# Recognition of a loop and strand surface on aspartate 1-decarboxylase

A tyrosine, set in a loop between a histidine and a glutamate, marks one end of a binding site on aspartate 1-decarboxylase from Dyella tabacisoli. From there the site runs across largely hydrophobic strands to a loop bearing a leucine and a proline. Its partner here is a helical minibinder of 80 residues. All structures and outcomes are computed predictions, and none is measured.

Target sequence: MMIAKLHGIRVTGAELHYEGSIAIDPRYCDRAGLLPLQFVEVWNKSSGARISTYIIHGEPGSQCCVLNGAAARTCQVGDELIIAARAEINADALEHIRSRVLLFDENNRVTEMLEYGLRCGAGGLWRAVRLPEERTHVVP

Starting binder sequence: GGEGYSEEQLELLEEFQELYMRVIRALKEGDKDFFDEETERELEEIFAEVMEAFPDDPDMQRIAESLYEWMMRVIKEARQ

Modelled complex:
């Protein structure tokens, strides 16, 4: 299950000589729920490359997105990425799960944060709902 | 995500990745004094704790081993 996404974050550095990882500004990581050493999938919208690597919390406030190691060969500064974390979730925890998506502009400013939960509908079908849910008042 | 790990596991991951960032910072700043016996011991201790805390997580173990090996190589090269 996808539990965090950074959508449209721009590559700010590529460091071939460091150990393979992706260093992200912890201010973004904290908002999205991306943990240190958490495994992520990276889709490069600019190049078409798809890789897997893990999160390192970089310098707070730097707005960084730096690919280290072999991942650096798959990108250029300015490339637009989609970064997604997945987790296996126990069925009894599904109602408590929050999935967060940060949307970025071309300057690595967060333009929107979307938060989703799961709700079980009629017939036992789970669906994603955007949070906070607006209460629907019932007219008698 | 965070719901798969205990608070103790998360603290260890935070300590480990912070050491990695400290190594990178020391390299960028040319701080050769950072790469001493104390830092090597810190790395050995944190690595052992991570490996013990994630006994059934081969992906995390592989990540920890890669980071450990890279950092240890950097420390040893810097110490001459």
């Amino acid at each position: 299950m996808m539990i965090a996404k950074l959508h449209g974050i721009r590559v700010t550095g590529a460091e071939l000589h460091y150990e393979g990882s992706i260093a992200i500004d912890p201010r973004y990581c904290d908002r999205a729920g991306l943990l240190p050493l958490q495994f992520v999938e990276v889709w490069n919208k600019s190049s078409g490359a798809r890789i897997s690597t893990y999160i390192i919390h970089g310098e707070p406030g730097s707005q960084c997105c730096v690919l280290n190691g072999a991942a650096a060969r798959t990108c250029q500064v300015g490339d637009e990425l989609i970064i997604a974390a997945r987790a296996e979730i126990n069925a009894d925890a599904l109602e408590h799960i929050r999935s967060r998506v940060l949307l970025f502009d071309e300057n690595n400013r967060v333009t929107e944060m979307l938060e989703y939960g799961l709700r079980c509908g009629a017939g036992g079908l789970w669906r994603a709902v955007r949070l906070p849910e607006e209460r629907t008042h019932v007219v008698p | 995500g965070g719901e798969g790990y205990s608070e103790e596991q998360l603290e260890l991951l935070e300590e480990f990745q912070e050491l990695y960032m400290r190594v990178i910072r020391a390299l960028k700043e040319g701080d050769k004094d950072f790469f001493d016996e104390e830092t090597e011991r810190e790395l050995e201790e944190i690595f052992a704790e991570v490996m013990e805390a994630f006994p059934d997580d081969p992906d995390m173990q592989r990540i920890a081993e890669s980071l450990y090996e890279w950092m240890m190589r950097v420390i040893k090269e810097a110490r001459q």

In the starting model, binder helix 1 reaches from target L35 and P36, past I56, to Y18. Binder helix 3 covers target L37 and Y54 and meets the same tyrosine loop at Y18 and E19. Each trial makes one swap in the parent sequence, meaning the best binder so far.

## 1. W70N

In comparison to the parent sequence, the binder carrying W70N shows a large predicted loss of affinity. Binder W70, on helix 3, lays its indole against target Y18 and E19. With asparagine there, the binder cannot be placed reliably on the target. A small polar amide probably cannot replace the broad surface that tryptophan offers this loop.

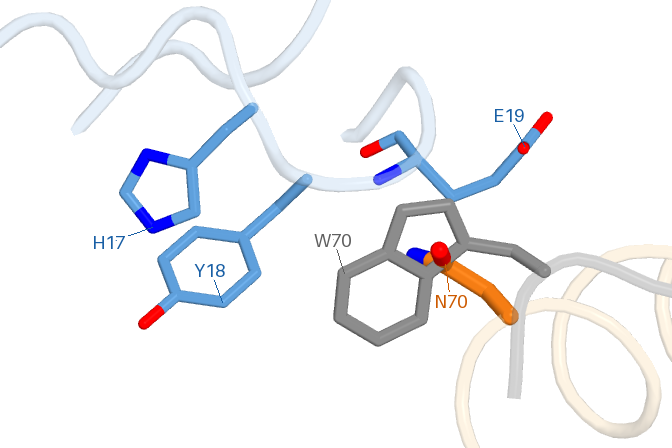
W70N beside target H17, Y18 and E19, with the old side chain in gray, the new one in orange and the target's residues in blue. The close-ups each come from a single predicted structure, whose polar contacts are dashed; the text goes by what most predictions agree on, which may be fewer bonds.

## 2. K28M

After K28M, the binder is expected to lose much of its affinity. Binder K28, on helix 1, lies against target Y18, whereas the methionine variant yields no dependable model of the complex. Methionine has a similar reach but no charge, so an attraction between the lysine's ammonium group and the aromatic ring may be what is missing.

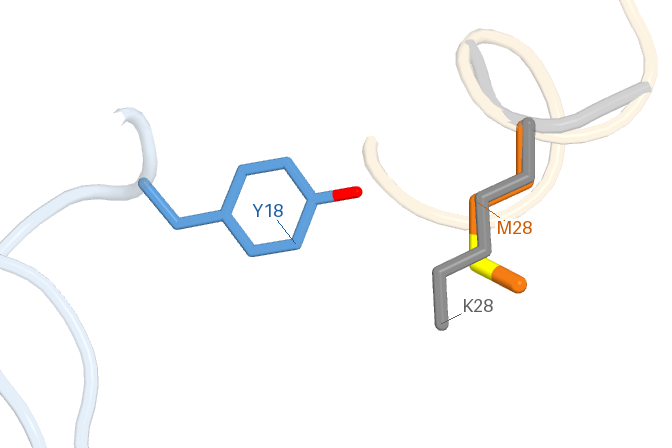
K28M beside target Y18, with the variant superimposed on the earlier design's pose.

## 3. E3Q

In a word, the prediction for E3Q is neutral. Binder E3, in the N-terminal loop, only grazes target I89, and the glutamine rests against target I3 instead. Neither the charge nor the change of partner seems to matter much in this probably flexible segment. The parent sequence keeps E3.

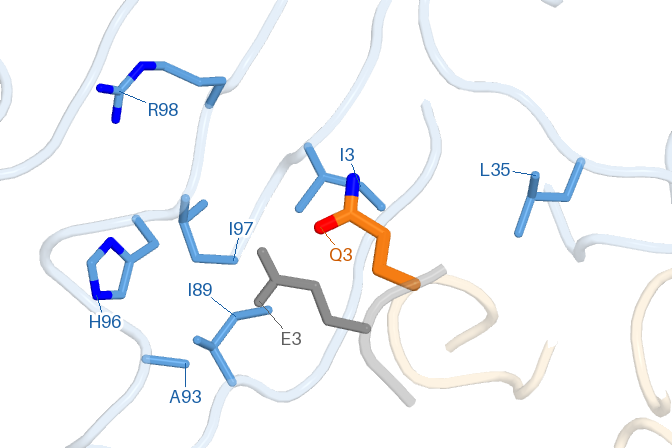
E3Q among target residues including I3, I89 and A93.

## 4. S66Y

Compared with the parent sequence, the S66Y binder shows a steep drop in predicted affinity. Binder S66, on helix 3, forms a hydrogen bond with target E19. Tyrosine also carries a hydroxyl, but at the far end of a bulky ring, and the variant has no trustworthy bound arrangement. Crowding against the target loop is a plausible cause.

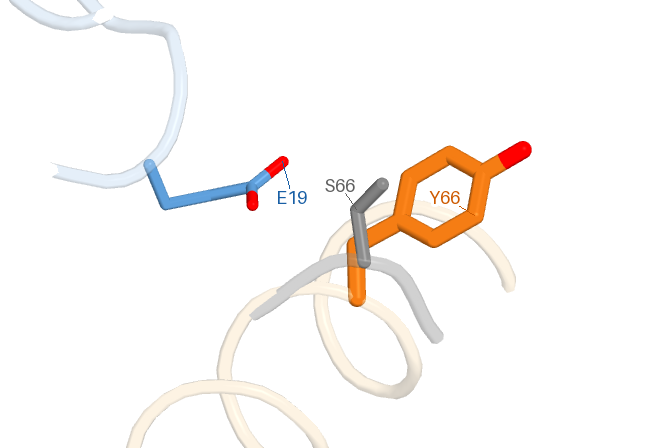
S66Y next to target E19.

## 5. I63F

After I63F, the binder is predicted to bind far more weakly. Binder I63, on helix 3, sits against the target's strand residues L37 and Y54. Phenylalanine is also hydrophobic, yet it leaves the binder's placement uncertain. This suggests that the patch selects for shape, accepting a compact branched side chain more readily than a long, flat one.

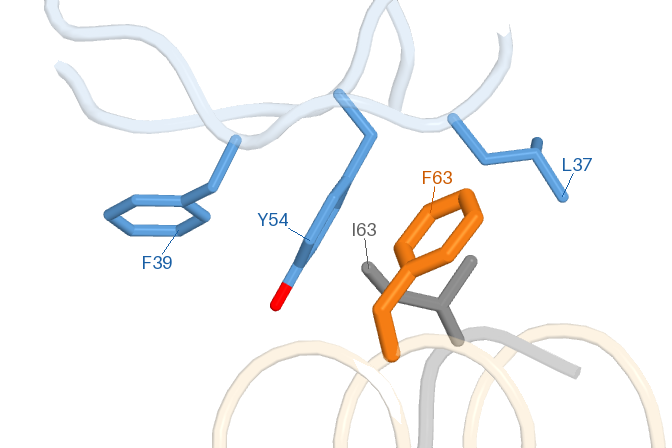
I63F with target L37, F39 and Y54.

## 6. G2I

The computed effect of G2I is neutral. Neither glycine nor isoleucine at this binder loop position keeps a lasting contact with the target. Elsewhere, binder Y20 gains a hydrogen bond to target S21, without evident benefit. The starting design remains the parent sequence.

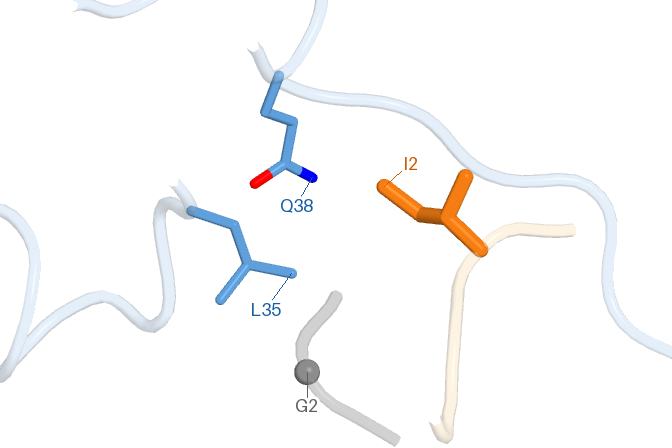
G2I near target L35 and Q38, with the old binder superimposed on the new pose.

## 7. Q17N

In comparison to the parent sequence, the binder carrying Q17N shows a large predicted gain in affinity. Binder Q17, in the middle of helix 1, touches target P36 and L37 and forms a hydrogen bond with the backbone of target H57. Asparagine keeps that bond and the P36 contact, while exchanging L37 for packing against target I56 and H57. Binder E14 also eases away from P36.

The amide is now one methylene closer to the helix, which may let the binder sit more snugly on the target strand without giving up its hydrogen bond. Q17N is carried forward.

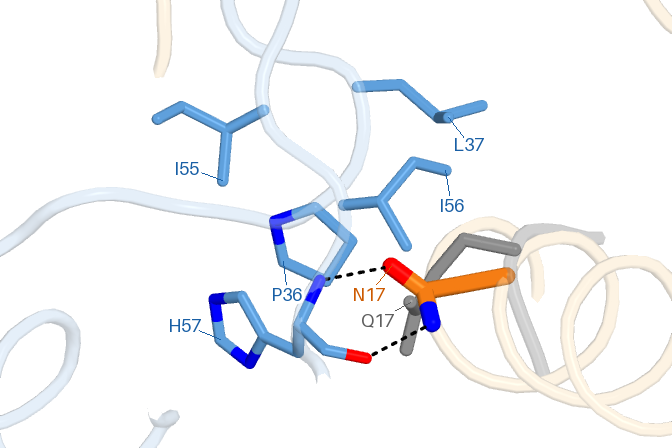
Q17N with target P36, L37, I55, I56 and H57.

## 8. W70N

After W70N, now made alongside N17, the binder is expected to show a large loss in affinity. The tryptophan's packing against target Y18 and E19 is removed, and again no reliable complex emerges. The improvement on helix 1 apparently cannot make up for this loss on helix 3.

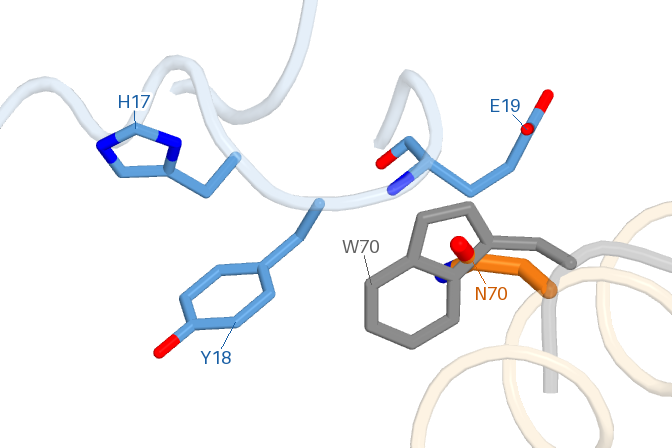
W70N at target H17, Y18 and E19.

## 9. D59E

Summed up in a word, D59E is predicted to be neutral. Binder D59, on helix 3, has no persistent partner in the parent model, while the longer glutamate reaches target F39. An acidic side chain probably gains little from touching a nonpolar ring, and the swap is not kept.

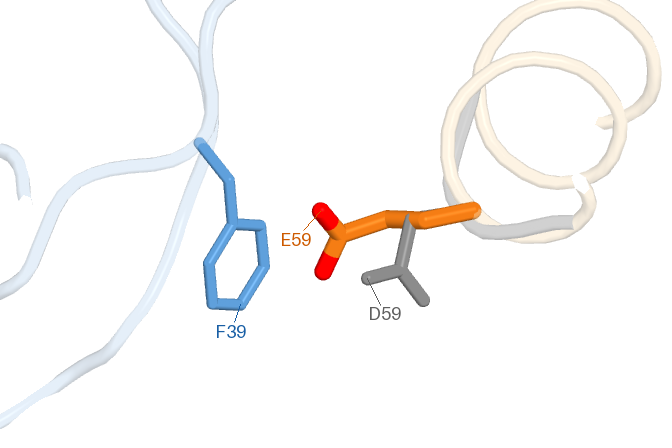
D59E beside target F39.

## 10. L13M

Relative to the parent sequence, the L13M binder shows a gain in predicted affinity. Binder L13, on helix 1, contacts target P36 and L37, and methionine shifts that footprint to target L35 and P36. Its unbranched, flexible chain may follow this nonpolar loop more closely than leucine's forked one. L13M joins Q17N in the parent sequence.

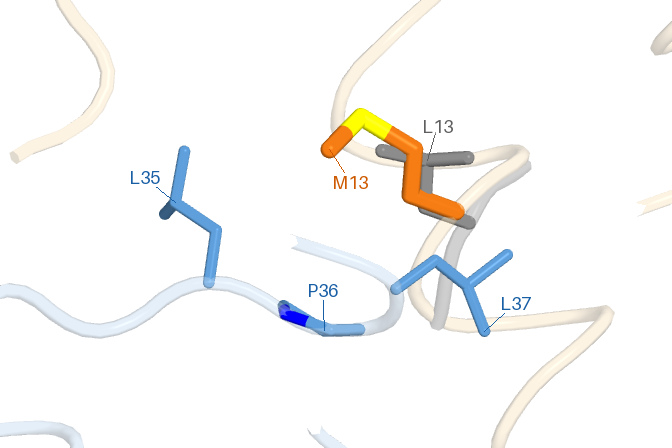
L13M with target L35, P36 and L37.

## 11. F16R

After F16R, the binder's computed affinity falls sharply. Binder F16, on helix 1, rests on target L37, and the arginine variant settles into no credible binding mode. Binder M60 and I63 also gather around that leucine, so the swap probably pushes a charge into a hydrophobic cluster while removing a well-fitted ring.

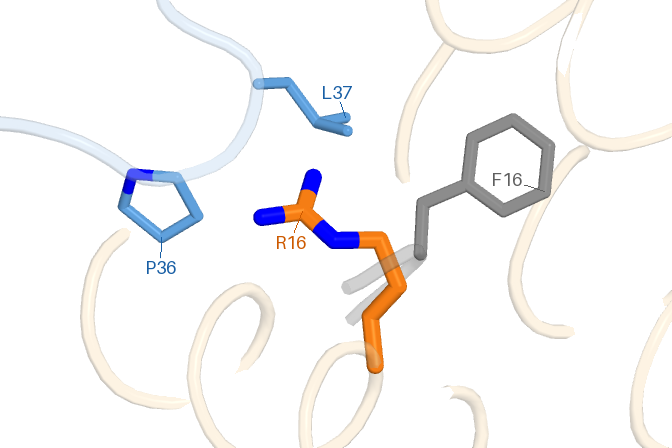
F16R beside target P36 and L37.

## 12. P58A

For P58A, the prediction is neutral. Neither proline nor alanine at this position in binder helix 3 engages the target consistently. The two differ in how tightly they restrain the backbone, but the interface appears indifferent to that here. Proline stays.

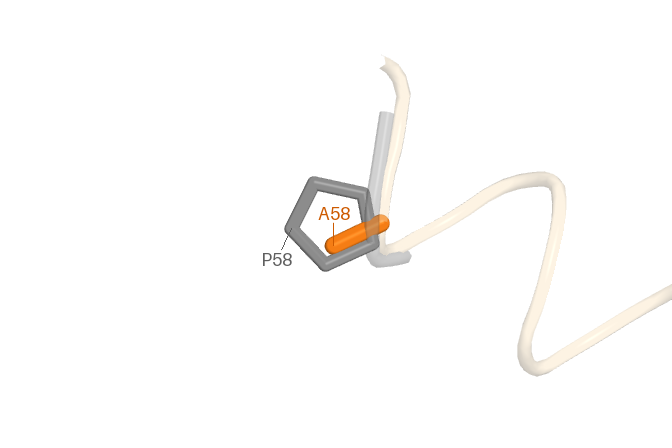
P58A, with no target residue near enough to be drawn.

## 13. N17E

In comparison to the parent sequence, the binder carrying N17E shows a severe predicted loss of affinity. Binder N17 nestles against target P36, I56 and H57 and bonds to the H57 backbone. With glutamate, the geometry of the complex becomes uncertain.

Glutamate restores the length of the original glutamine, adds a charge that is costly to bury, and lacks an amide's hydrogen-bond donor. Taken together, the three residues suggest that this position favors a short, neutral amide.

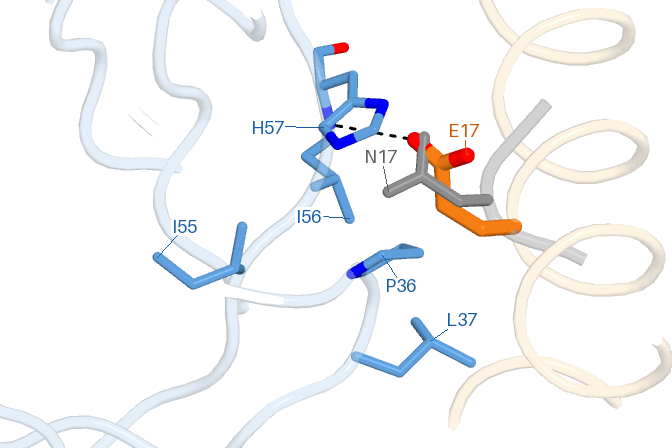
N17E with target P36, L37, I55, I56 and H57.

## 14. W70N

After W70N in the binder carrying M13 and N17, affinity is expected to fall far below that of the parent sequence. Without the indole against target Y18 and E19, the binder once more lacks a well-defined position. The methionine at the other end of the site does not appear to compensate.

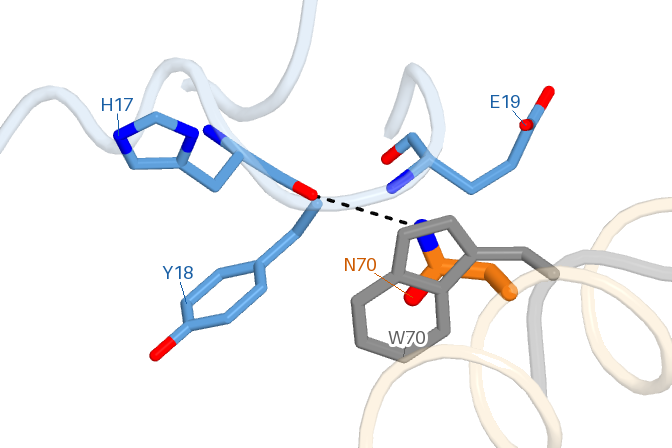
W70N alongside target H17, Y18 and E19.

## 15. E14Y

In a word, E14Y is predicted to be better. Binder E14, on helix 1, only brushes target P36, whereas tyrosine lies against both P36 and target H57. Aromatic rings pair well with proline and histidine rings, which probably turns a marginal position into a useful one. Removing a negative charge near target D30 might also help. E14Y is carried forward.

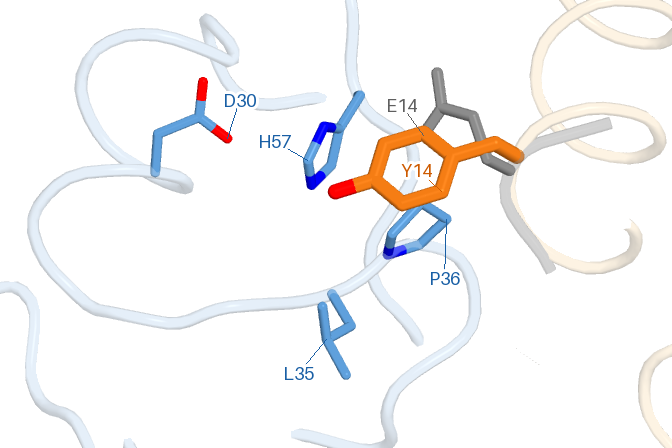
E14Y with target D30, L35, P36 and H57.

## 16. L27D

Compared with the parent sequence, the L27D binder shows essentially no change in predicted affinity. Binder L27, on helix 1, makes only glancing contact with target Y18, and aspartate likewise just skims target H17 and Y18. Tolerance of such different chemistry suggests a largely solvent-exposed position on the rim. Leucine is retained.

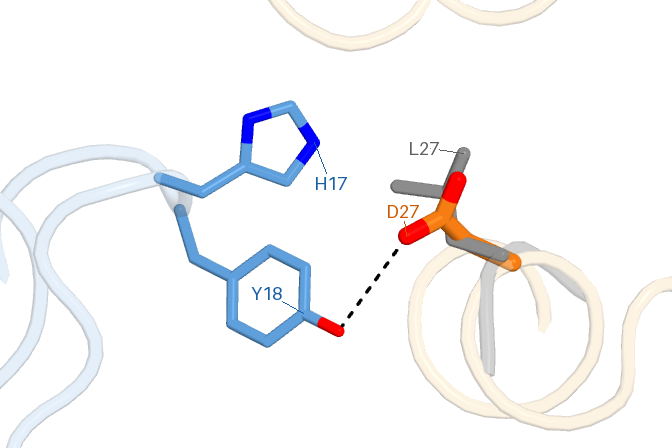
L27D near target H17 and Y18.

## 17. W70N

After W70N in the binder that now includes Y14, the prediction is a loss in affinity. In this parent sequence, binder W70 lies against target Y18 and E19 and also forms a hydrogen bond with the backbone of target H17. Asparagine retains only the E19 contact.

The loss is milder than in the earlier trials of this swap, and a bound arrangement survives. Binder Y14 may steady the complex enough to hold it in place, though tryptophan is still preferred and is kept.

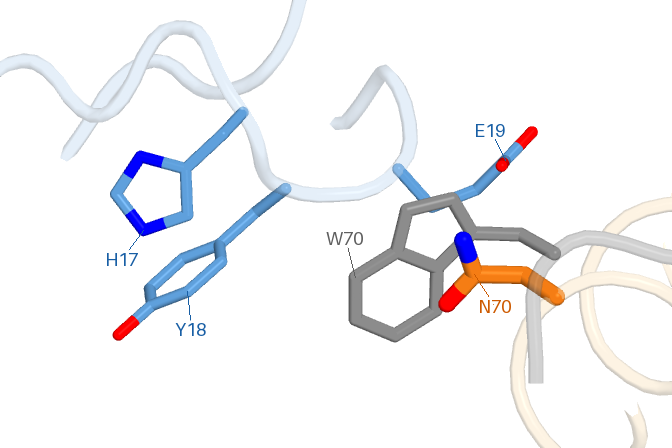
W70N with target H17, Y18 and E19.

## 18. I24W

The one-word prediction for I24W is worse. Binder I24, on helix 1, presses against target Y18. Tryptophan keeps that contact and adds a hydrogen bond to target N68, while binder L27 closes in on Y18 as well. These added contacts do not explain the loss, although accommodating the bulky ring may carry a cost. Isoleucine stays.

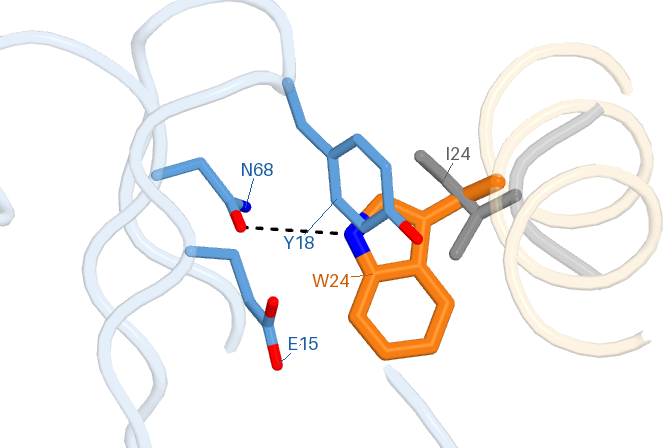
I24W with target E15, Y18 and N68.

## The final design

The best design combines L13M/E14Y/Q17N. It is predicted to bind far better than the starting design, and its interface is modelled with confidence.

Final binder sequence: GGEGYSEEQLELMYEFNELYMRVIRALKEGDKDFFDEETERELEEIFAEVMEAFPDDPDMQRIAESLYEWMMRVIKEARQ

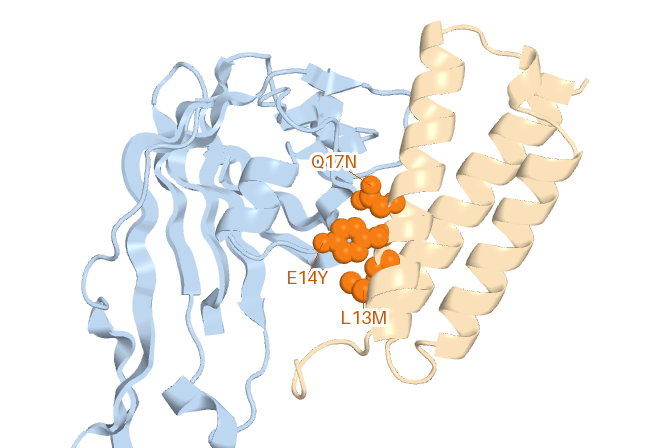
The whole final complex, with the target in pale blue, the binder in pale orange and the side chains changed by L13M/E14Y/Q17N as orange spheres.

## What this target wants from a binder

Around target L35, P36 and H57, the predictions favor a flexible hydrophobic methionine at binder position 13, an aromatic tyrosine at 14, and a short neutral amide at 17 that bonds to the H57 backbone. That asparagine brings the largest single predicted gain.

At the target's H17 to E19 loop, they favor a broad indole at binder position 70, a positively charged lysine at 28, a compact isoleucine at 24 and a small serine at 66. Over target L37, they favor nonpolar side chains of fitting shape, namely binder F16 and I63. The final model also has binder Y20 bonded to the backbone of target E19 and binder R25 in a salt bridge with target E59, though no trial tests either.

The predictions argue against arginine at binder position 16, glutamate at 17, methionine at 28, a small polar residue at 70, and bulky rings at 24, 63 or 66. The swaps tried at peripheral binder positions 2, 3, 27, 58 and 59 change little, even when they add a contact. On this surface, the fit and chemistry of a contact appear to matter more than its mere presence.